The target was a cyclophilin-like domain-containing protein from Pseudomonadota, with the sequence: MTEIRRNRTGTAMLIACLLAGGAEAADPETKGTEMTAIEVIVGDTVLPATLDDTPAGRDFAALLPLELTLSDYHGIEKIADLPRALDTTGAPASYKPETGDITLYAPWGNLAIFYKPFSDSHGLVRLGAFDGPIDALLTGGELPVRIERAD

The starting design was a helical minibinder of 75 residues: QNSEEEKEKRKKFYKKAKENLSEIAEEYGIDEKKVKILLKLLKKAKSLDNLKWYYEQFLRKFVPDEEYKKKLLLN

The predicted pose of the binder on its target:
């Protein structure tokens, strides 16, 4: 579901008018977007997340699987370095992070997972977001995680 | 805090950061291009929290963990 999220008002409507065989096609408002399902694994807990179908989101998916150690920063985000820079073609110059966002801080190339909102920040690029609660990430200290594609 | 107090704190923070960055860059061998990128980000900040966030992300990246806290600008 989509980088065009939530301005969609549509039901998953069909181009079904053309399909004799039972339509599974998404309606025009949701079609053409390929979101990547991933999992962030913390010990025995699996946290599902979805990456945007953007150059940066796809490039992050191409790094997976990853093993990272998250550390807390400023009481609002968990951070880790990435093994290389990501392709941020087409990304807006700034982004206002929300709780549960998975982002790249492009100037220095680190991953930043927000567990509190923060102000619009230049250089911040949304990669995707967790699909549910992230309480397992909020334990203190350095936190080993594994990030994998779910498919 | 009122908006004039906030603006004054941001000006003080920016001034201190700018004064310290050339010394920090020389001490840790940080490329001048990266300092220029940080200064542009600091000018874009619209709050003291935003200023601190940009500055401290830079320190986290380029200054050793044992020393970056000494380079923080506390206000």
């Amino acid at each position: 579901m989509t980088e065009i999220r939530r301005n969609r008002t549509g039901t998953a409507m069909l181009i079904a008018c053309l399909l004799a065989g039972g339509a599974e096609a998404a309606d025009p408002e949701t079609k053409g977007t390929e979101m990547t399902a991933i999992e962030v694994i913390v010990g025995d807990t699996v946290l599902p997340a979805t990456l945007d179908d953007t150059p940066a989101g796809r490039d992050f998916a191409a790094l997976l699987p990853l093993e990272l150690t998250l550390s807390d920063y400023h009481g609002i985000e968990k951070i880790a370095d990435l093994p290389r820079a990501l392709d941020t073609t087409g990304a807006p110059a700034s982004y206002k992070p929300e709780t549960g966002d998975i982002t790249l801080y492009a100037p220095w190339g680190n991953l930043a997972i927000f567990y509190k909102p923060f102000s619009d920040s230049h250089g911040l690029v949304r990669l995707g977001a967790f699909d549910g609660p992230i309480d397992a990430l909020l334990t203190g200290g350095e936190l080993p995680v594994r990030i994998e594609r779910a498919d | 805090q009122n908006s004039e107090e906030e603006k004054e704190k941001r000006k003080k923070f920016y001034k201190k950061a700018k004064e310290n960055l050339s010394e920090i860059a020389e001490e840790y061998g940080i490329d001048e291009k990266k300092v220029k990128i940080l200064l542009k980000l600091l000018k874009k900040a619209k709050s003291l929290d935003n200023l601190k966030w940009y500055y401290e992300q830079f320190l986290r990246k380029f200054v050793p963990d044992e020393e970056y806290k000494k380079k923080l600008l506390l206000n």

The site combined strand residues of the target, including Tyr73, Glu77, Ile79, Asp81 and Tyr105, with loops bearing His74, Pro107, Trp108 and the stretch from Phe118 to His122. Helix 3 of the binder lay against the strands, while helix 2 met Pro107, Trp108 and His122. All structures were modelled, and every effect on binding was computed from those models rather than measured. Each candidate was made from the baseline, the best design up to that point, and compared with it.

The first candidate was L41F/K44A/Q57M. Binder residues Leu41 and Lys44 both rested on the target's His122, with Leu41 also touching Pro107, while the binder's Gln57 hydrogen-bonded to Glu77 and lay against Tyr105. The candidate ranked far worse. Phe41 added target Tyr105 to its contacts and Met57 reached Ile79, but the bond from position 57 to Glu77 was gone and Ala44 had no lasting partner. These losses probably outweighed the added nonpolar contact.

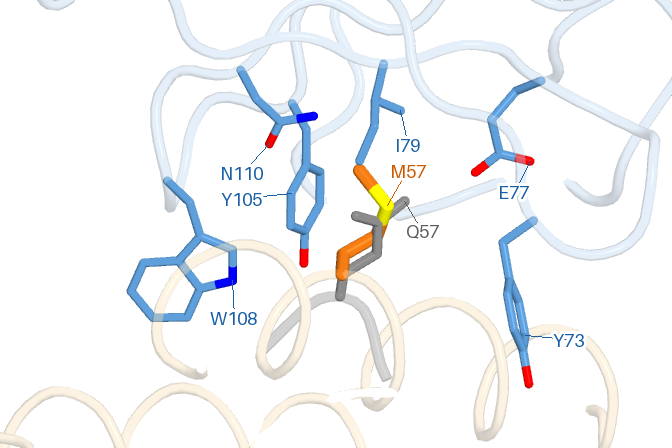
Q57M beside target Glu77, Ile79 and Tyr105, with the old side chain gray, the new one orange and target residues blue. These views use one predicted model apiece and draw its polar contacts as dashes; a bond that most other predictions lack is treated as absent in the text.

K52L/E56H/F58I/F62W altered helix 3, where Lys52 grazed target His74, Glu56 hydrogen-bonded to it, and both phenylalanines leaned on target Trp108. The calculation strongly disfavored this set. It yielded no reliable placement of the binder, so the cause could not be traced to particular contacts.

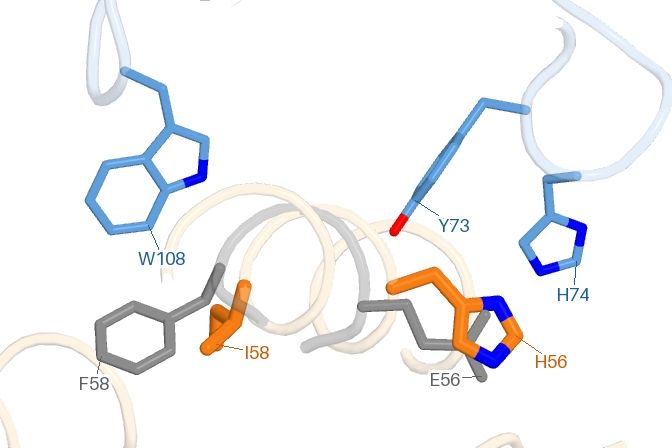
E56H and F58I with target Tyr73, His74 and Trp108.

In L41K/K44R/F62W, the replacements fell on the binder's two contacts with target His122 in helix 2 and on Phe62, a partner of target Trp108. This was expected to be a much weaker binder, and its position on the target was uncertain. Putting a charge where leucine had covered the target's Pro107 may have been costly.

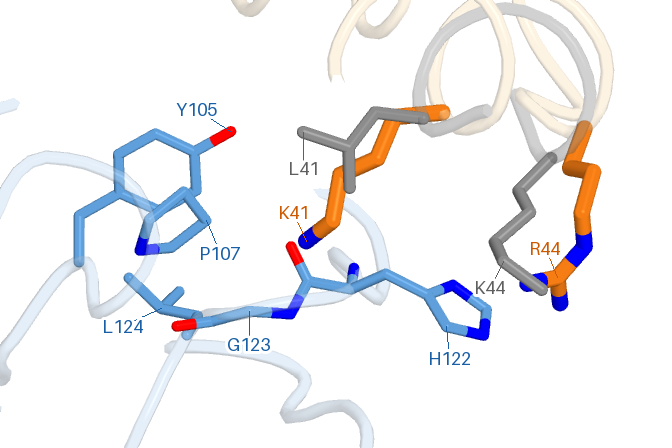
L41K and K44R overlaid on the baseline pose, near target Pro107 and His122.

L41N/R60I/K61H replaced the same leucine along with binder Arg60, which lay on target Tyr73 and Ile79, and Lys61, which formed a salt bridge with target Asp81 and bonded to the Trp108 backbone. It was predicted to impair binding severely. The binder adopted a different pose, with Asn41 near target Leu82 and Arg84, Ile60 on His122, and His61 bonded to Tyr105. The new contacts apparently did not compensate for the original arrangement.

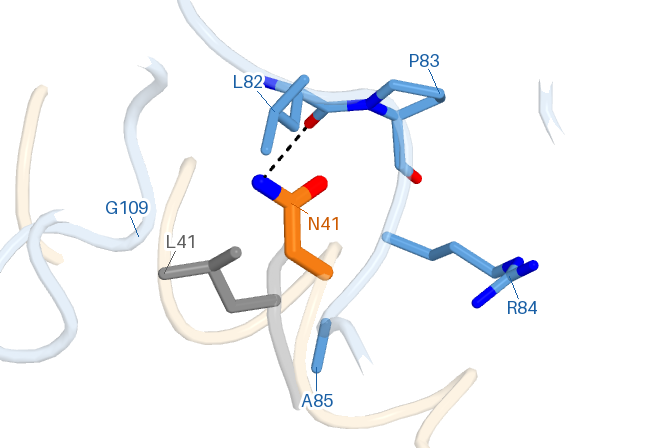
L41N near target Leu82, Arg84 and Ala85, with the old binder overlaid on the new pose.

K34S/K61L/Y68M exchanged two binder lysines that touched target Trp108, together with Tyr68, which touched target Tyr73. It ranked far below the baseline and could not be placed with confidence. Leucine cannot form the salt bridge to Asp81, which may have contributed.

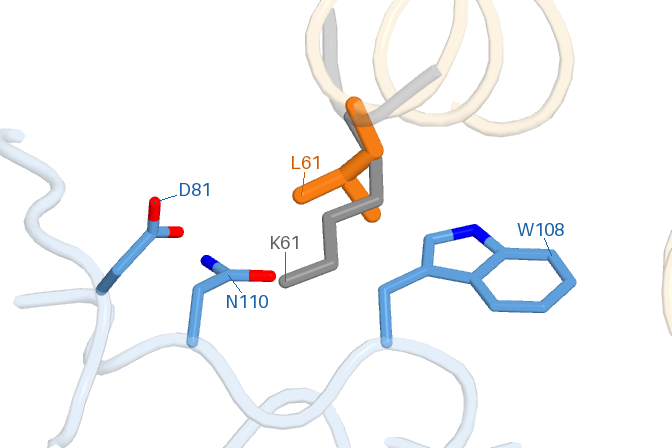
K61L overlaid on the baseline pose, with target Asp81, Trp108 and Asn110.

Next came K44Y/R60K/Y68M, affecting the binder's Lys44 on target His122 and its Arg60 and Tyr68 on target Tyr73. The combination was predicted to destabilize the complex greatly. No dependable model emerged to explain why, although position 60 had kept its positive charge.

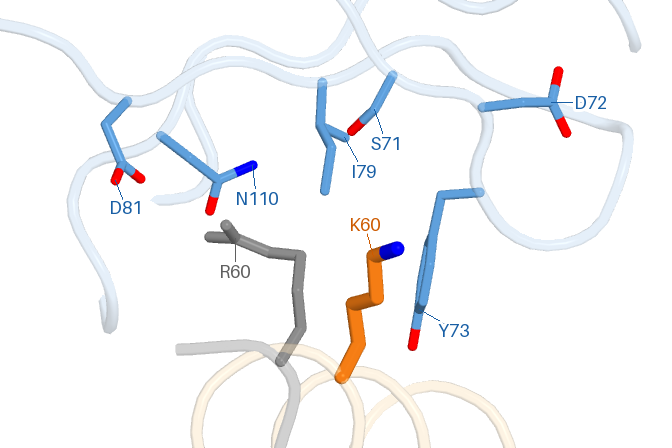
R60K with target Tyr73, Ile79 and Asp81.

Q57F/F58M/K61Y replaced the binder's polar partners of target Glu77 and Asp81 with aromatic rings, and put methionine where Phe58 had met target Trp108. The candidate ranked better and became the baseline. Phe57 lay among the target's Tyr73, Ile79, Tyr105, Trp108 and Asn110, with its own backbone hydrogen-bonded to Tyr73. Met58 and Tyr61 both touched Trp108, and Tyr61 also bonded to target Thr11 and the backbone of target Arg8. On helix 2, Leu38 took over contact with Trp108 from Lys34 and Ile37. The fit of a broad ring at 57 into largely aromatic surroundings was a plausible source of the gain, though no replacement was tested alone.

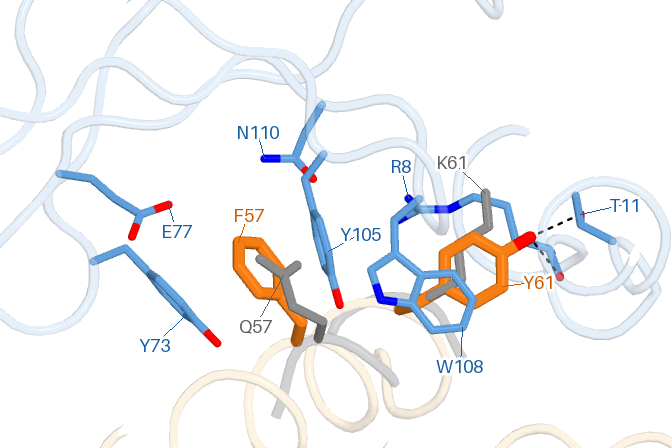
Q57F and K61Y with target Arg8, Thr11, Tyr73, Tyr105 and Trp108, the old binder overlaid on the new pose.

N50H/Y54K/E56S/Y61W was built on this new baseline. The binder's Asn50, Tyr54, Glu56 and Tyr61 had hydrogen-bonded, respectively, to the target's Ser121, His122 backbone, His74 and Thr11. The result was heavily disfavored by the calculation, with no trustworthy pose. Because hydrogen bonds depend on length and direction, disturbing several at once was a likely liability.

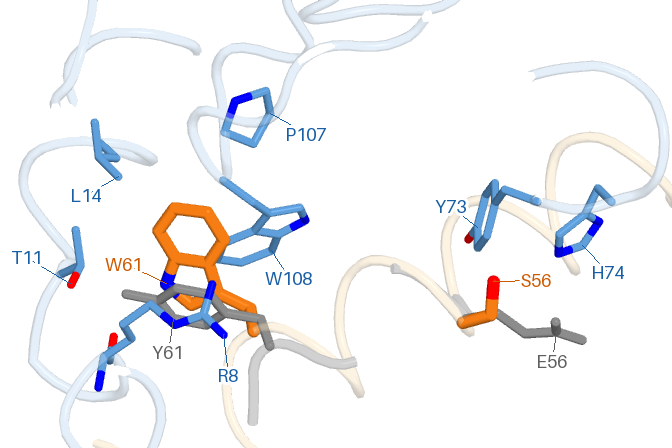
Y61W and E56S overlaid on the baseline pose, near target Thr11, His74 and Trp108.

In I37K/D49I/K52Q/R60I, binder Asp49 and Lys52 had made only glancing contacts, whereas Ile37 touched target Ile15 and Leu19, and Arg60 now paired with target Asp81 while lying on Ile79. A far weaker binder was predicted, and its orientation was unresolved. Adding charge at a nonpolar contact and removing it from a salt bridge were both possible causes.

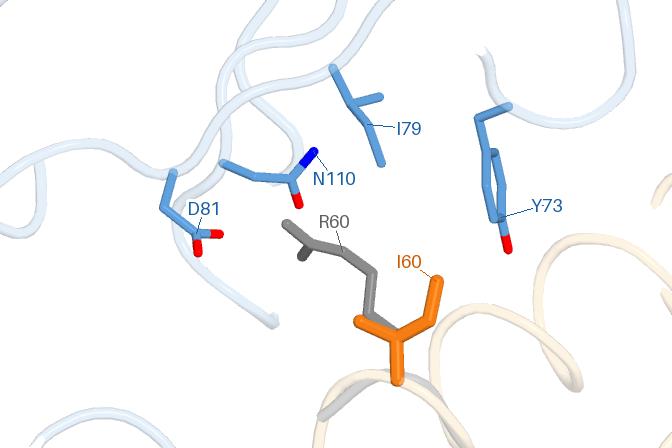
R60I overlaid on the baseline pose, with target Ile79 and Asp81.

I37R/K46R/E56D changed binder Ile37 again, replaced a loop lysine that brushed target Asp120, and shortened the glutamate bonded to target His74. It ranked much worse and gave no reliable structure. Aspartate might have fallen short of His74, but the charge at position 37 offered an equally plausible explanation.

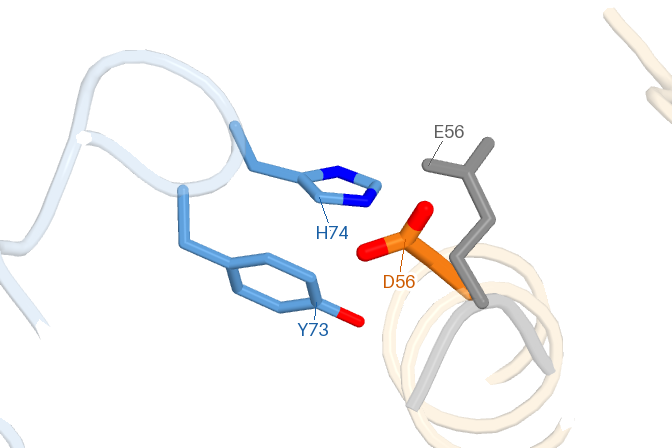
E56D overlaid on the baseline pose, beside target Tyr73 and His74.

L51F/Y54H/F62H involved binder Leu51, which had no regular target contact, Tyr54, which touched target Tyr105 and bonded to the His122 backbone, and Phe62 on target Trp108. The set was predicted to improve binding, and all three replacements were carried forward. His54 both lay against Tyr105 and hydrogen-bonded to it, His62 stayed on Trp108, and Phe51 remained without a partner. Elsewhere, binder Asn50 gained a bond to target Ser119, and Tyr61 bonded to Asp81 as Arg60 lost its salt bridge. The compact, polar ring of histidine may have allowed a better hydrogen-bond network.

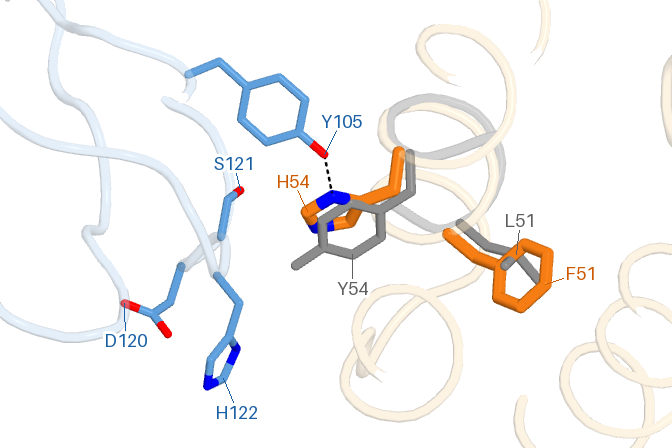
Y54H and L51F with target Tyr105, Ser121 and His122.

H54T/R60N/Y61H put smaller side chains in place of binder His54, bonded to target Tyr105, Arg60, resting on target Ile79, and Tyr61, which bonded to target Asp81 and touched Trp108. The candidate was expected to be a far weaker binder. Its pose was too uncertain to reveal new contacts, but the shorter side chains may have failed to reach their former partners.

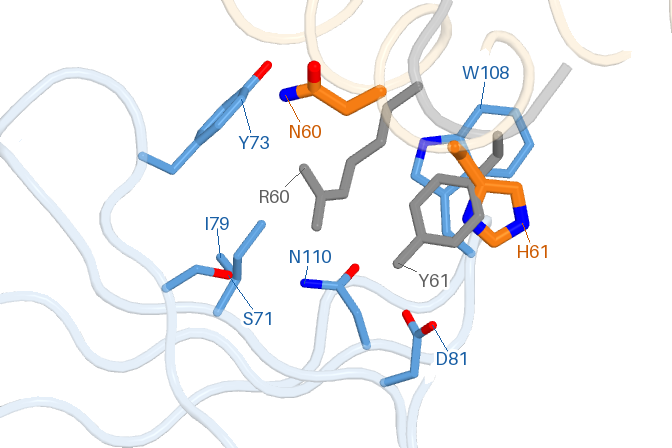
Y61H and R60N with target Ile79, Asp81 and Trp108.

F57R/Y61K/H62F put positive charges in place of binder Phe57, among the target's aromatic rings, and Tyr61, at target Asp81. It also exchanged His62 for the original phenylalanine on target Trp108. The candidate ranked about level with the baseline, which was retained. Arg57 kept contact with Tyr73, Tyr105 and Trp108, formed a salt bridge with target Glu77 and bonded to Asn110. Lys61 paired with Asp81, and Phe62 touched Trp108. Arginine's flat, charged end seemed able to stand in for a ring here, with an acid close by to balance it.

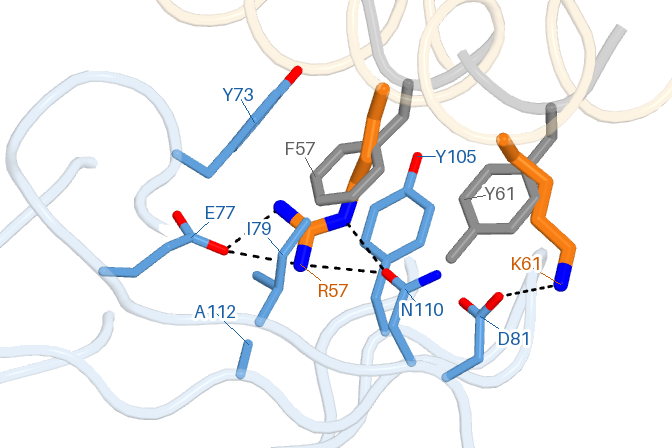
F57R and Y61K with target Tyr73, Glu77, Asp81, Tyr105 and Asn110.

L38A/K44L/M58F/K71E replaced binder Leu38 and Met58, both on target Trp108, Lys44 on target His122, and Lys71, which had no persistent contact. It was favored by the calculation and became the baseline. Leu44 kept the His122 contact, and the restored Phe58 lay on Trp108, which Ala38 scarcely reached. Binder Ile37 returned to Trp108 as Phe57 left it, while Trp53 gained target Leu124 and Tyr61 gained Asn110. Leucine may have covered the histidine ring with less cost than a flexible, charged lysine, but its share of the gain could not be separated.

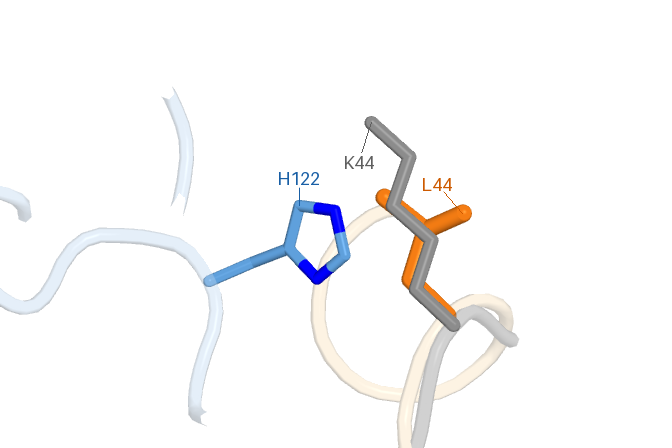
K44L beside target His122.

L44A/N50D/H62F trimmed that leucine, changed binder His62 on target Trp108, and put an acid in place of Asn50, which bonded to target Ser119 and Ser121 and touched Phe118. It was predicted to destabilize the complex markedly. Ala44 lost His122 and Asp50 only skimmed the target loop, whereas Phe62 kept Trp108. Since H62F had appeared in a neutral candidate, the other two replacements were the likelier causes. Aspartate lacks asparagine's hydrogen-bond donor and may also have been repelled by target Asp120.

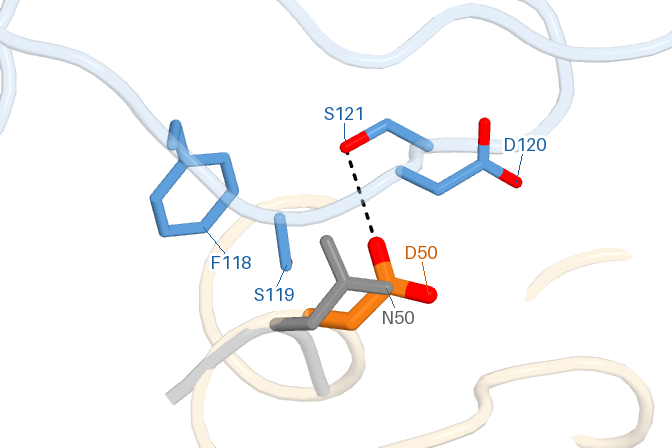
N50D with target Phe118, Ser119, Asp120 and Ser121.

N50L/W53I/F57Y/H62L altered the binder's contacts at 50, 57 and 62 together with Trp53, which hydrogen-bonded to target Glu77 and touched Tyr73, His74, Tyr105, Phe118, Ser121 and Leu124. This candidate ranked far worse, and no convincing complex was obtained. Isoleucine could hardly have matched the breadth or bonding of the indole ring, and leucine at 50 had no polar group to offer the target's serines.

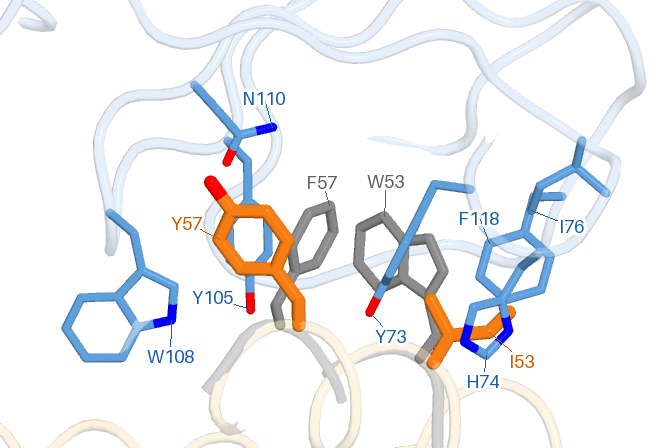
W53I and F57Y overlaid on the baseline pose, among target Tyr73, His74, Tyr105 and Phe118.

A38L/L41F/F57Y enlarged binder Ala38 near target Trp108, Leu41 on target Pro107 and His122, and Phe57 on target Tyr73, Ile79, Tyr105 and Asn110. Predicted binding was essentially unchanged, and the baseline stood. Tyr57 added hydrogen bonds to target Glu77 and Asn110, Phe41 extended to target Gly123, and Leu38 found no steady partner. The larger rings seemed to be accommodated, but the contacts did not explain why the extra bonds brought no gain.

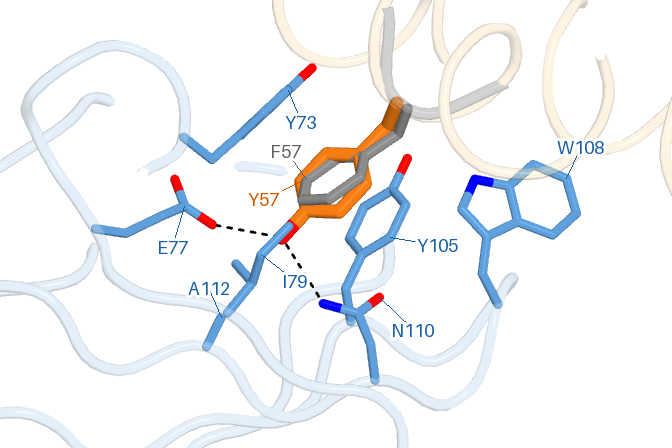
F57Y with target Tyr73, Glu77, Tyr105 and Asn110.

K34Q/K52E/Y61F changed binder Lys34 on target Trp108 and Lys52 at the fringe of target Tyr73 and His74, and removed the Tyr61 hydroxyl that bonded to target Asp81. The calculation neither favored nor disfavored it, and it was not adopted. Gln34 and Phe61 both remained on Trp108, suggesting that the bond to Asp81 was dispensable in this setting.

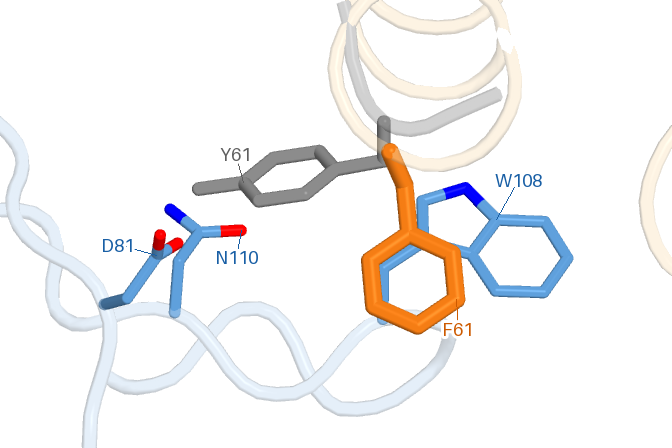
Y61F with target Asp81, Trp108 and Asn110.

The best design overall carried L38A/K44L/L51F/Y54H/Q57F/K61Y/F62H/K71E. It ranked far better than the start and had a confidently modelled interface. Its sequence was: QNSEEEKEKRKKFYKKAKENLSEIAEEYGIDEKKVKIALKLLKLAKSLDNFKWHYEFFLRYHVPDEEYKKELLLN

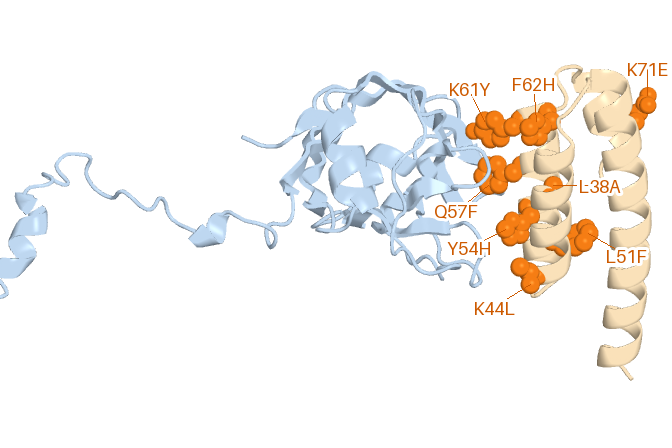
The whole final complex, with the target pale blue, the binder pale orange and side chains that differ from the start as orange spheres.

The predictions favored an interface centered on binder helix 3. Trp53 spanned the target's strands and loops and bonded to Glu77, while position 57 suited a large, flat side chain against target Tyr73 and Tyr105: phenylalanine, or tyrosine or arginine in neutral combinations. Around this center, binder Asn50 bonded to target Ser119 and Ser121, His54 to Tyr105, and Glu56 to His74, while Arg60 lay on Ile79. Rings at binder positions 58, 61 and 62 covered target Trp108, although lysine could also serve at 61, and leucines at 41 and 44 covered target His122.

The disfavored combinations included alanine at binder position 44, positive charge at 37, polar residues at 41, and any of the tested replacements of Asn50, Trp53, Glu56 or Arg60. Because replacements always came in groups, these were cautions inferred from combinations rather than the established effects of single residues.